# Antibody variants against Sm D1

The target is the Sm domain of probable small nuclear ribonucleoprotein Sm D1 from Caenorhabditis elegans.

Target sequence: KLVRFLMKLSHETVNIELKNGTQVSGTIMGVDVAMNTHLRAVSMTVKNKEPVKLDTLSIRGNNIRYIILPDPL

Starting antibody Fv, numbered sequentially along each chain (VH and VL): VH: QVQLVQSGAEVKKPGASVKVSCKASGYILTFAVINWVRQAPGQGLEWMGEIQFLNGNTYYDEKFQGRVTMTRDTSISTAYMELSRLRSDDTAVYYCARNHMPSKPQFKYWGQGTTVTVSS VL: DIQMTQSPSFLSASVGDRVTITCRASQSVSKYLAWYQQKPEKAPKRLIYKISNLDSGVPSRFSGSGSGTEFTLTISSLQPEDFATYYCQQSSGDTVTFGQGTKLEIK

The two are predicted to dock like this:
């Protein structure tokens, strides 16, 4: 059940807020049960800095404060 | 459907601790963040903190830092809030609450509340 | 922390009245502002999320608006079941804060 939900997240574009306030926008390539999240087409904004684009980014689950999914529809 | 069911009322003496449970139902718990909010008699709502259900990460309001501990047991879909060194002004109804979808807190689902009375 | 201040604290009104409750933030709030209704001895009920989105099952007489530091909840034609306490809540900042509440009473 959890694995099926995680697989459904593939290709979703999400926003992630990290514990340190960093904002990450990107498309999910994979999420595991520890919330380790692998993204592509990333825009990362460290607090008080300019956005940085990255081809990919892997985020350790422990650093995630919020995963922000799009509203239904 | 999502439902949050809390443990029953508690009466405590000053200096004691209380541990309130919040049993969640519904599969949409995967990235749920369980929040704890209290309300003293005749007063407004006061956020205490949150726990990420899957990985156990917590974030506490500064006011409760050092006195509050939030935990969860994923095997029984239950979150806990423990408040230590209780004072009479900790008398309140304690709620657990969460979003509909994973996001920053905007609480769609609330537990029924747990009354904690602290008196000597 | 972003402080939320509601006005008025108490409001006396009649059935059929148009009622407006205002919430002011100490810093700009973007997006994550909600409104709750609470009746005595009950848990709060969310009415509005993301400033202006009405929750399913909430009557269309309720509406939310605002931006920056000022937000409003409006009830276009007050009904007997609307007498309750109303709270705004933000989570745009690092913590969650609520307004102090507005008690809406029958006149």
């Amino acid at each position: 059940k959890l694995v099926r939900f995680l697989m459904k997240l593939s290709h979703e574009t999400v926003n992630i807020e990290l514990k340190n306030g960093t904002q990450v926008s990107g498309t999910i390539m994979g999420v595991d049960v520890a919330m380790n999240t692998h993204l592509r087409a990333v825009s990362m904004t460290v607090k008080n800095k300019e956005p940085v684009k990255l081809d990919t980014l892997s985020i350790r689950g422990n650093n995630i404060r919020y995963i922000i999914l799009p509203d239904p529809l | 459907q999502v439902q949050l069911v809390q443990s029953g009322a508690e009466v405590k003496k000053p200096g004691a601790s209380v541990k309130v449970s919040c049993k969640a139902s519904g599969y949409i718990l995967t990235f749920a963040v369980i929040n704890w909010v209290r309300q003293a008699p005749g007063q407004g709502l006061e956020w205490m903190g949150e726990i990420q259900f899957l990985n156990g990460n917590t974030y506490y309001d500064e006011k409760f830092q050092g006195r509050v501990t939030m935990t969860r047991d994923t095997s029984i879909s239950t979150a806990y809030m423990e408040l230590s060194r209780l004072r009479s002004d900790d008398t309140a109804v304690y709620y657990c609450a969460r979003n509909h979808m994973p996001s920053k807190p905007q609480f769609k689902y609330w537990g029924q509340g747990t009354t904690v009375t602290v008196s000597s | 922390d972003i402080q939320m201040t509601q006005s008025p604290s108490f409001l006396s009104a009649s059935v059929g009245d148009r009622v407006t409750i205002t919430c002011r933030a100490s810093q700009s709030v973007s997006k994550y502002l909600a409104w709750y209704q609470q009746k005595p001895e009950k848990a709060p009920k969310r009415l509005i999320y993301k400033i202006s989105n009405l929750d399913s099952g909430v009557p269309s007489r309720f509406s939310g608006s605002g931006s920056g530091t000022e937000f409003t909840l409006t009830i276009s034609s007050l009904q007997p079941e609307d007498f309750a306490t109303y709270y705004c809540q933000q989570s745009s900042g690092d913590t969650v804060t609520f307004g102090q509440g507005t008690k809406l009473e029958i006149k």

All structures and outcomes here are computed from predicted interfaces, not measured.

## Loops facing the target's helices and strands

Q: VH Thr30 rests on target Leu2 and Phe5. VL Asp94 lies near the like charge of target Glu17, and its backbone hydrogen-bonds to target Arg65. What do VH Thr30Asn and VL Asp94Glu do?

A: The result is level by the score, so the start remains the working design. VL Glu94 gains a salt bridge to target Lys47, while VH Asn30 loses target Phe5. The effects may cancel.

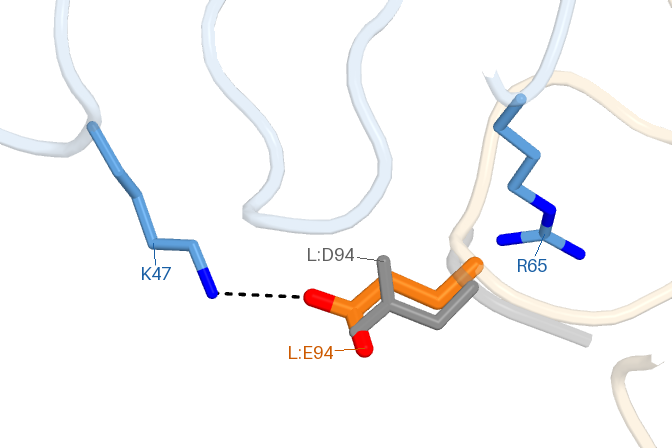
VL Asp94Glu, old side chain gray and new orange, with target Lys47 and Arg65 in blue. Only one of the repeated predictions is pictured each time, with dashes for its possible hydrogen bonds; only those that persist from model to model count as bonds in the text.

Q: VH Gln52 contacts target Met35, and VH Met101 contacts target Pro72. How do VH Gln52His and Met101Ile fare?

A: They are inferior by the score. In a shifted pose, VH His52 meets target Arg65 and VH Ile101 meets target Phe5 and Leu69. VH Thr30 and Phe31 lose helix contacts, which may outweigh those gained.

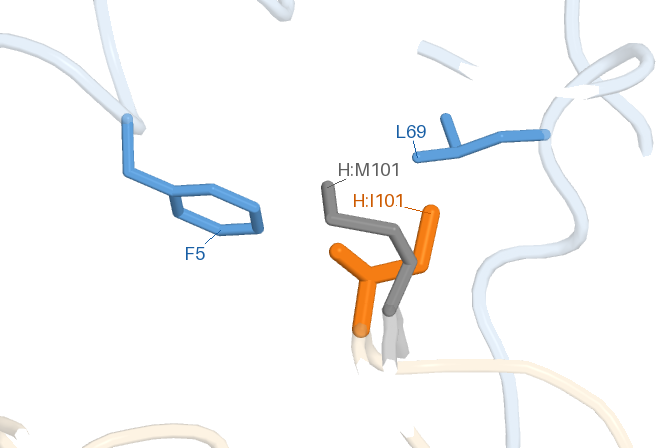
VH Met101Ile with target Phe5 and Leu69, the old binder overlaid on the new pose.

Q: VL Tyr32 grazes target Ile68, and VL Lys50 forms a salt bridge with target Asp71. What follows from VL Tyr32Val and Lys50Tyr?

A: This step is far inferior by the score, and the antibody cannot be placed reliably. Losing the charge pair is a plausible cause, though neither change is tested alone.

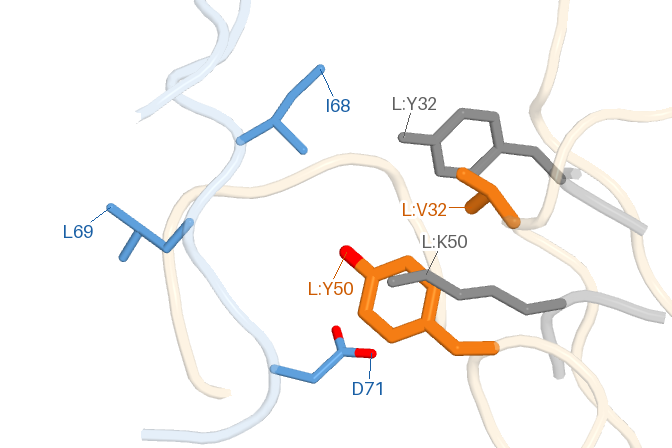
VL Lys50Tyr and Tyr32Val with target Ile68, Leu69 and Asp71.

Q: VH Tyr27 has no stable contact, while VH Asn55 touches target Met35 and hydrogen-bonds to the target's Gly61 backbone. What about VH Tyr27Trp and Asn55Val?

A: The score is essentially unchanged, and neither is kept. VH Trp27 brushes target Phe5, and VH Val55 lies against target Ala34 and Met35. Nonpolar contact may offset the lost hydrogen bond.

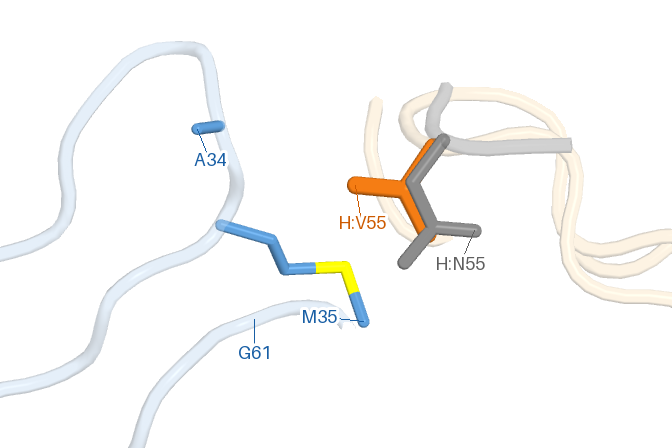
VH Asn55Val with target Ala34, Met35 and Gly61.

Q: VH Phe31 nestles among target Phe5, Leu6, Leu9, Val31, Met35 and Ile67, beside VH Thr30 on the helix. How do VH Thr30Asn and Phe31Val compare?

A: By the score they are far inferior, with no dependable pose. VH Thr30Asn was tolerated in the first step, so suspicion falls on valine being too small for this hydrophobic patch.

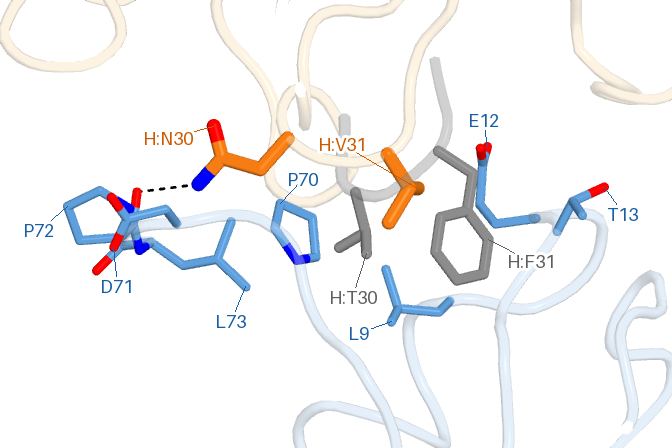
VH Phe31Val and Thr30Asn with target Leu9, Glu12 and Pro72, the old binder overlaid on the new pose.

## CDR-H3 and its neighbours

Q: VH Pro102 contacts target Leu69 and shares a backbone hydrogen bond with it. VH Ser103 skims target Tyr66, Ile67 and Ile68. What do VH Pro102Ile and Ser103Val bring?

A: The pair is far inferior by the score, and its placement is uncertain. Two adjacent branched, nonpolar residues might reshape the loop, but no contacts confirm this.

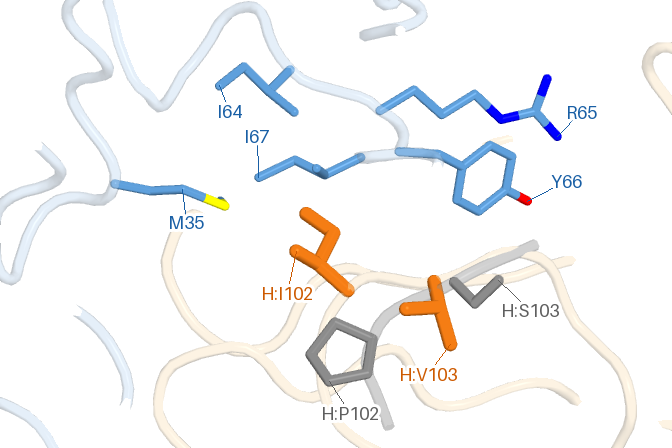
VH Pro102Ile and Ser103Val with target Met35, Tyr66 and Ile67, the old binder overlaid on the new pose.

Q: VH Glu50 forms a salt bridge with target Arg65 and hydrogen-bonds to target Tyr66, while VH Pro102 holds target Leu69. What happens with VH Glu50Val and Pro102Asn?

A: The variant is far inferior by the score and lacks a trustworthy pose. Removing the acid, freeing the loop from proline's constraint, or both could be responsible.

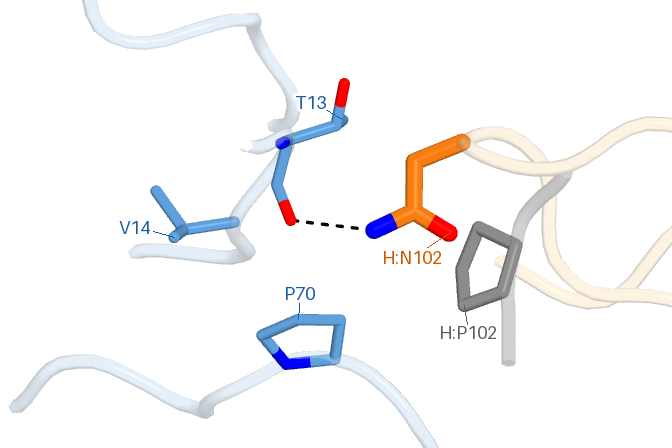
VH Pro102Asn with target Thr13, Val14 and Pro70, the old binder overlaid on the new pose.

Q: VH Met101 touches target Pro72, and VH Pro105 leans on target Tyr66. Where do VH Met101Trp and Pro105Tyr rank?

A: They rank far inferior by the score, with the arrangement unresolved. Two bulky rings may crowd the loop or alter its turn.

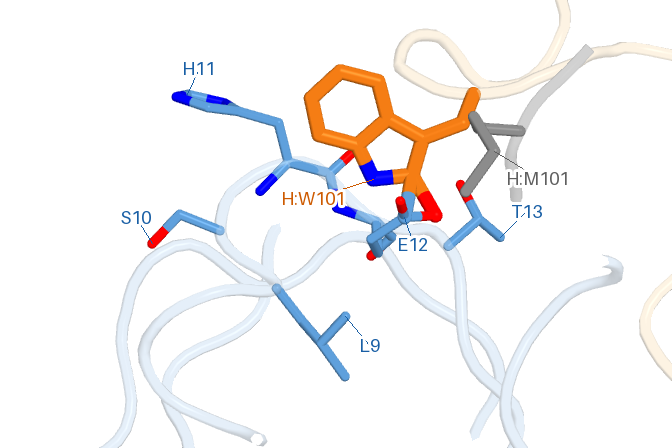
VH Met101Trp with target Leu9 through Thr13, the old binder overlaid on the new pose.

Q: VH Asn57 contacts target Lys19 and hydrogen-bonds to the target's Asn62 backbone. VL Asp55 has no consistent partner. How do VH Asn57Asp and VL Asp55Ser perform?

A: By the score the step is far inferior, and no reliable pose emerges. Aspartate's side chain cannot donate a hydrogen bond as asparagine's can, which may matter, although the VL change could contribute.

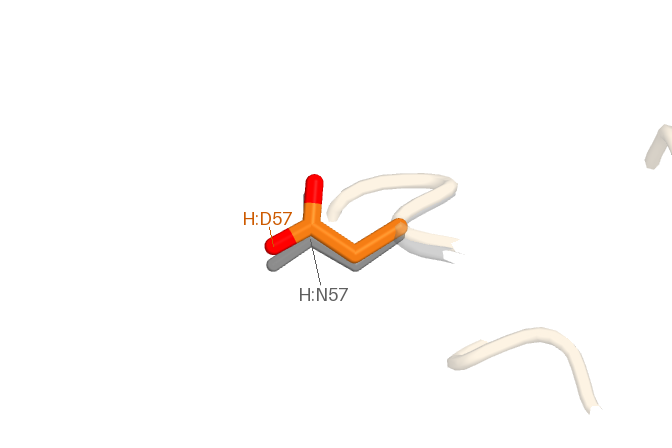
VH Asn57Asp, the old binder overlaid on the new pose.

Q: VH Gln52, Asn57 and Met101 touch target Met35, Lys19 and Pro72 respectively, while VL Asp55 lacks a steady contact. What comes of VH Gln52Arg, Asn57Asp and Met101Ile with VL Asp55Ser?

A: The combination is far inferior by the score, again without a credible placement. It includes the preceding pair, which may be explanation enough.

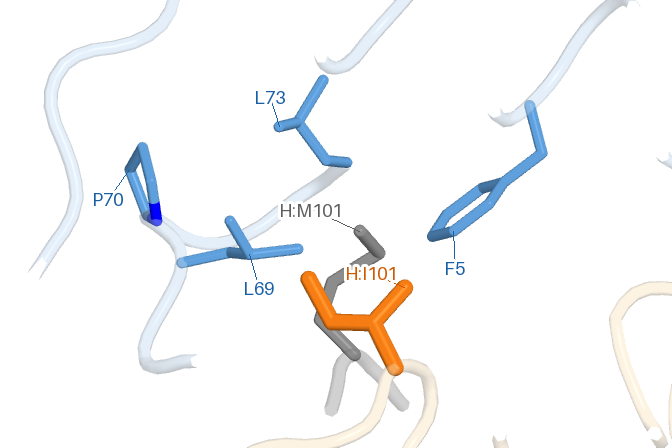
VH Met101Ile with target Phe5, Leu69, Pro70 and Leu73, the old binder overlaid on the new pose.

Q: VH Met101 and Pro102 sit against target Pro72 and Leu69 respectively. What do VH Met101Ile and Pro102Phe do?

A: They are superior by the score and enter the working design. The pose shifts, and VH Ile101 contacts target Met35 and Ile67, sharing a backbone hydrogen bond with the latter. VH Phe102 reaches target Phe5, Leu9, Ile67 and Leu69, taking over part of VH Phe31's patch.

Burying the ring while pairing with the target strand probably helps. Credit belongs to the pair, since VH Ile101 also appeared in inferior variants.

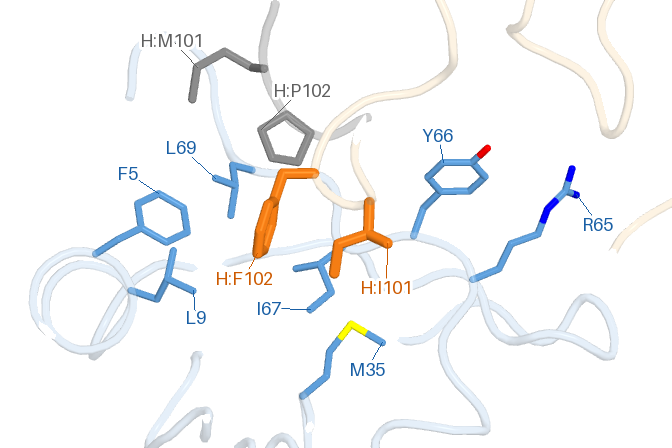
VH Pro102Phe and Met101Ile with target Phe5, Leu9, Met35, Ile67 and Leu69.

## Around target Arg65 and the rim

Q: VH Ser103 lightly touches target Tyr66 through Ile68, and VL Asp94 lies by target Glu17 and Arg65. What about VH Ser103Thr and VL Asp94Ser?

A: Slightly superior by the score, both are carried forward. VH Thr103 makes the same faint contacts, and VL Ser94 keeps the backbone bond to target Arg65. Relief of repulsion from target Glu17 may contribute, though the first step also removed that close approach without a net gain.

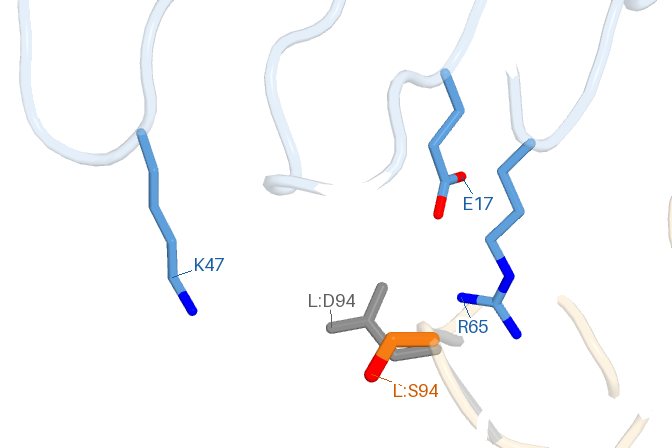
VL Asp94Ser with target Glu17, Lys47 and Arg65.

Q: VH Ile28 and Val33 lack stable contacts, VH Gln52 now hydrogen-bonds to the target backbone at Ile64 and Arg65, and VH His100 grazes target Tyr66. How do VH Ile28Leu, Val33Ile, Gln52His and His100Ser fare?

A: The set is slightly superior by the score and joins the working design. VH Leu28 reaches target Leu2 and Phe5, VH Ile33 meets target Tyr66, and VH His52 lies on target Arg65. VH Ser100 remains marginal. Added nonpolar contact may explain the gain, but no change is isolated.

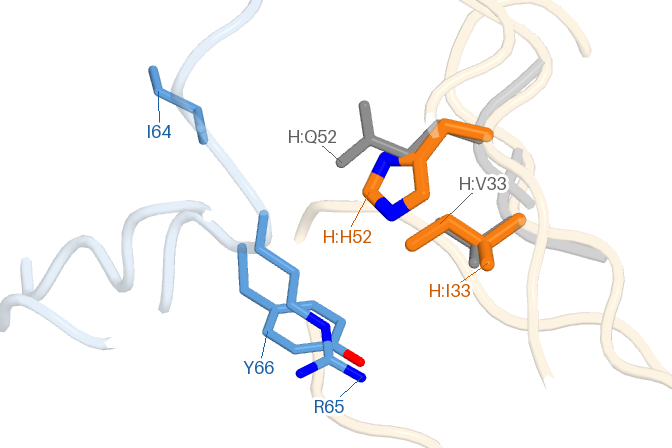
VH Gln52His and Val33Ile with target Ile64, Arg65 and Tyr66.

Q: VH Leu54 contacts target Met35, and VL Tyr32 brushes target Ile68. What follows from VH Leu54Trp and VL Tyr32Trp?

A: They are comparable by the score and are not kept. VH Trp54 covers target Ala34, Met35 and Gly61, and VL Trp32 settles on target Ile68. Contacts lost by VH Leu28, Phe31 and Ile101 may cancel these gains.

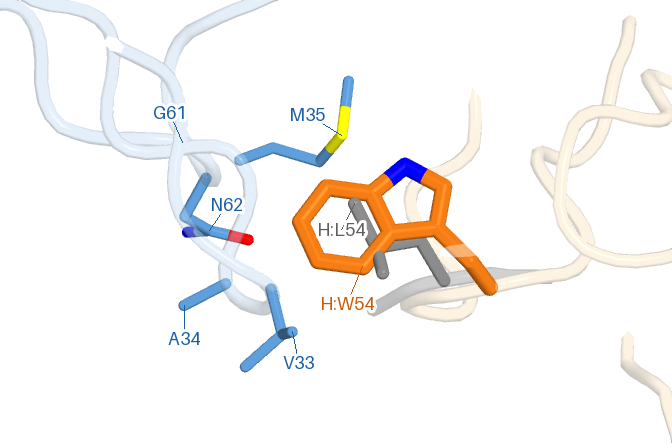
VH Leu54Trp with target Ala34, Met35 and Gly61.

Q: VH Leu28 touches target Leu2 and Phe5, while VL Ser92 has no regular partner. Where do VH Leu28Phe and VL Ser92Lys rank?

A: The score hardly moves, and the working design stands. VH Phe28 retains only target Phe5, and VL Lys92 finds no partner, so the larger side chains appear to add little.

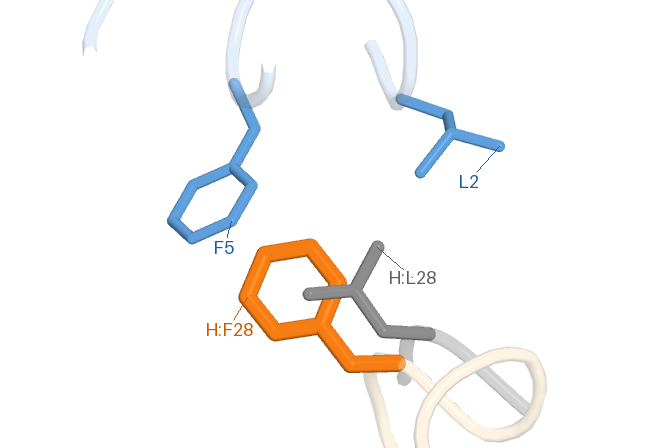
VH Leu28Phe with target Leu2 and Phe5.

Q: VH Glu50 bonds with target Arg65 and Tyr66, and VH Asn57 with the target's Asn62 backbone. What happens with VH Glu50Ile and Asn57Gln?

A: This step is inferior by the score. VH Gln57 preserves its backbone bond, whereas VH Ile50 merely rests against target Arg65. The missing salt bridge and hydrogen bond are the likelier cause.

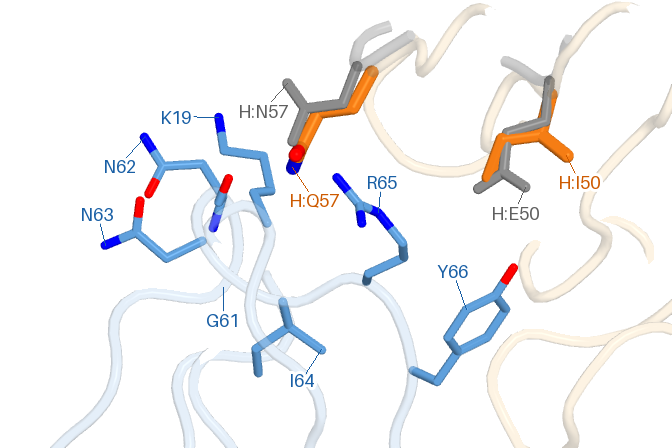
VH Asn57Gln and Glu50Ile with target Asn62, Arg65 and Tyr66.

Q: VH His52 lies against target Arg65, and VL Lys31 forms a salt bridge with target Asp71. How do VH His52Arg and VL Lys31Asn compare?

A: By the score they are inferior. VH Arg52 hydrogen-bonds to the backbone of target Arg65 but brings two positive charges together. VL Asn31 offers target Asp71 only a hydrogen bond. Either electrostatic cost could matter.

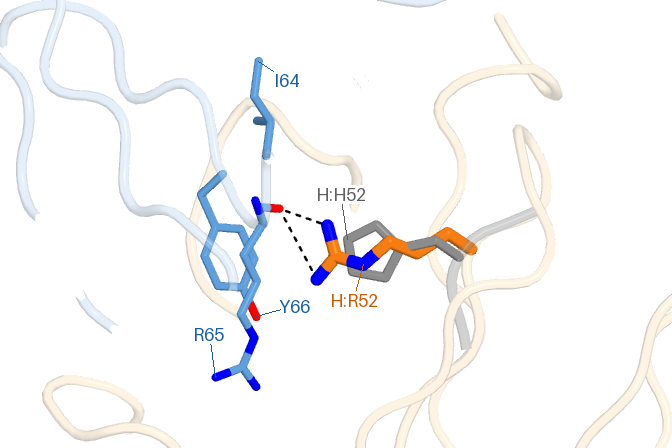
VH His52Arg with target Ile64, Arg65 and Tyr66.

## The whole interface

The best design is far superior to the start by the score, and its interface is predicted with confidence. It carries VH Ile28Leu, Val33Ile, Gln52His, His100Ser, Met101Ile, Pro102Phe and Ser103Thr, plus VL Asp94Ser.

Final sequence: VH: QVQLVQSGAEVKKPGASVKVSCKASGYLLTFAIINWVRQAPGQGLEWMGEIHFLNGNTYYDEKFQGRVTMTRDTSISTAYMELSRLRSDDTAVYYCARNSIFTKPQFKYWGQGTTVTVSS VL: DIQMTQSPSFLSASVGDRVTITCRASQSVSKYLAWYQQKPEKAPKRLIYKISNLDSGVPSRFSGSGSGTEFTLTISSLQPEDFATYYCQQSSGSTVTFGQGTKLEIK

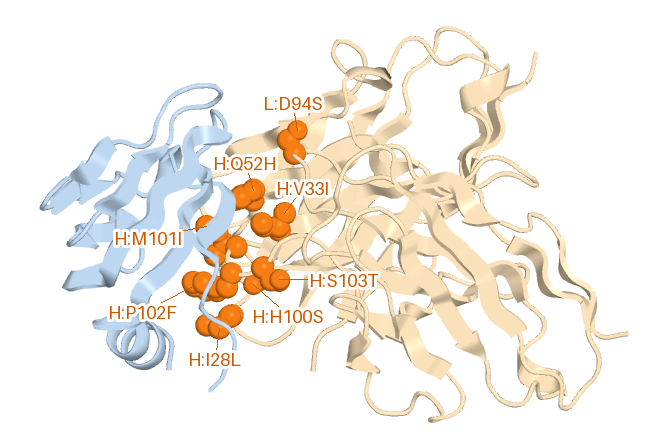
The final complex, target pale blue and binder pale orange, with side chains that differ from the start as orange spheres.

The predictions favor phenylalanines at VH 31 and 102, covering the target's first helix and Met35, with VH Ile101 pairing its backbone with target Ile67. Aliphatic side chains at VH 28, 33 and 54 extend this nonpolar surface.

Around it, they favor complementary charges: VH Glu50 for target Arg65, VH Lys104 for target Glu17, and VL Lys31 and Lys50 for target Asp71. A neutral amide suits VH 57, and serine suits VL 94.

Judging from changes made in combination, the predictions disfavor shrinking VH Phe31, removing salt bridges, and placing arginine at VH 52 or aspartate at VH 57. They also disfavor paired bulky rings at VH 101 and 105, while larger rings at the rim bring no computed advantage.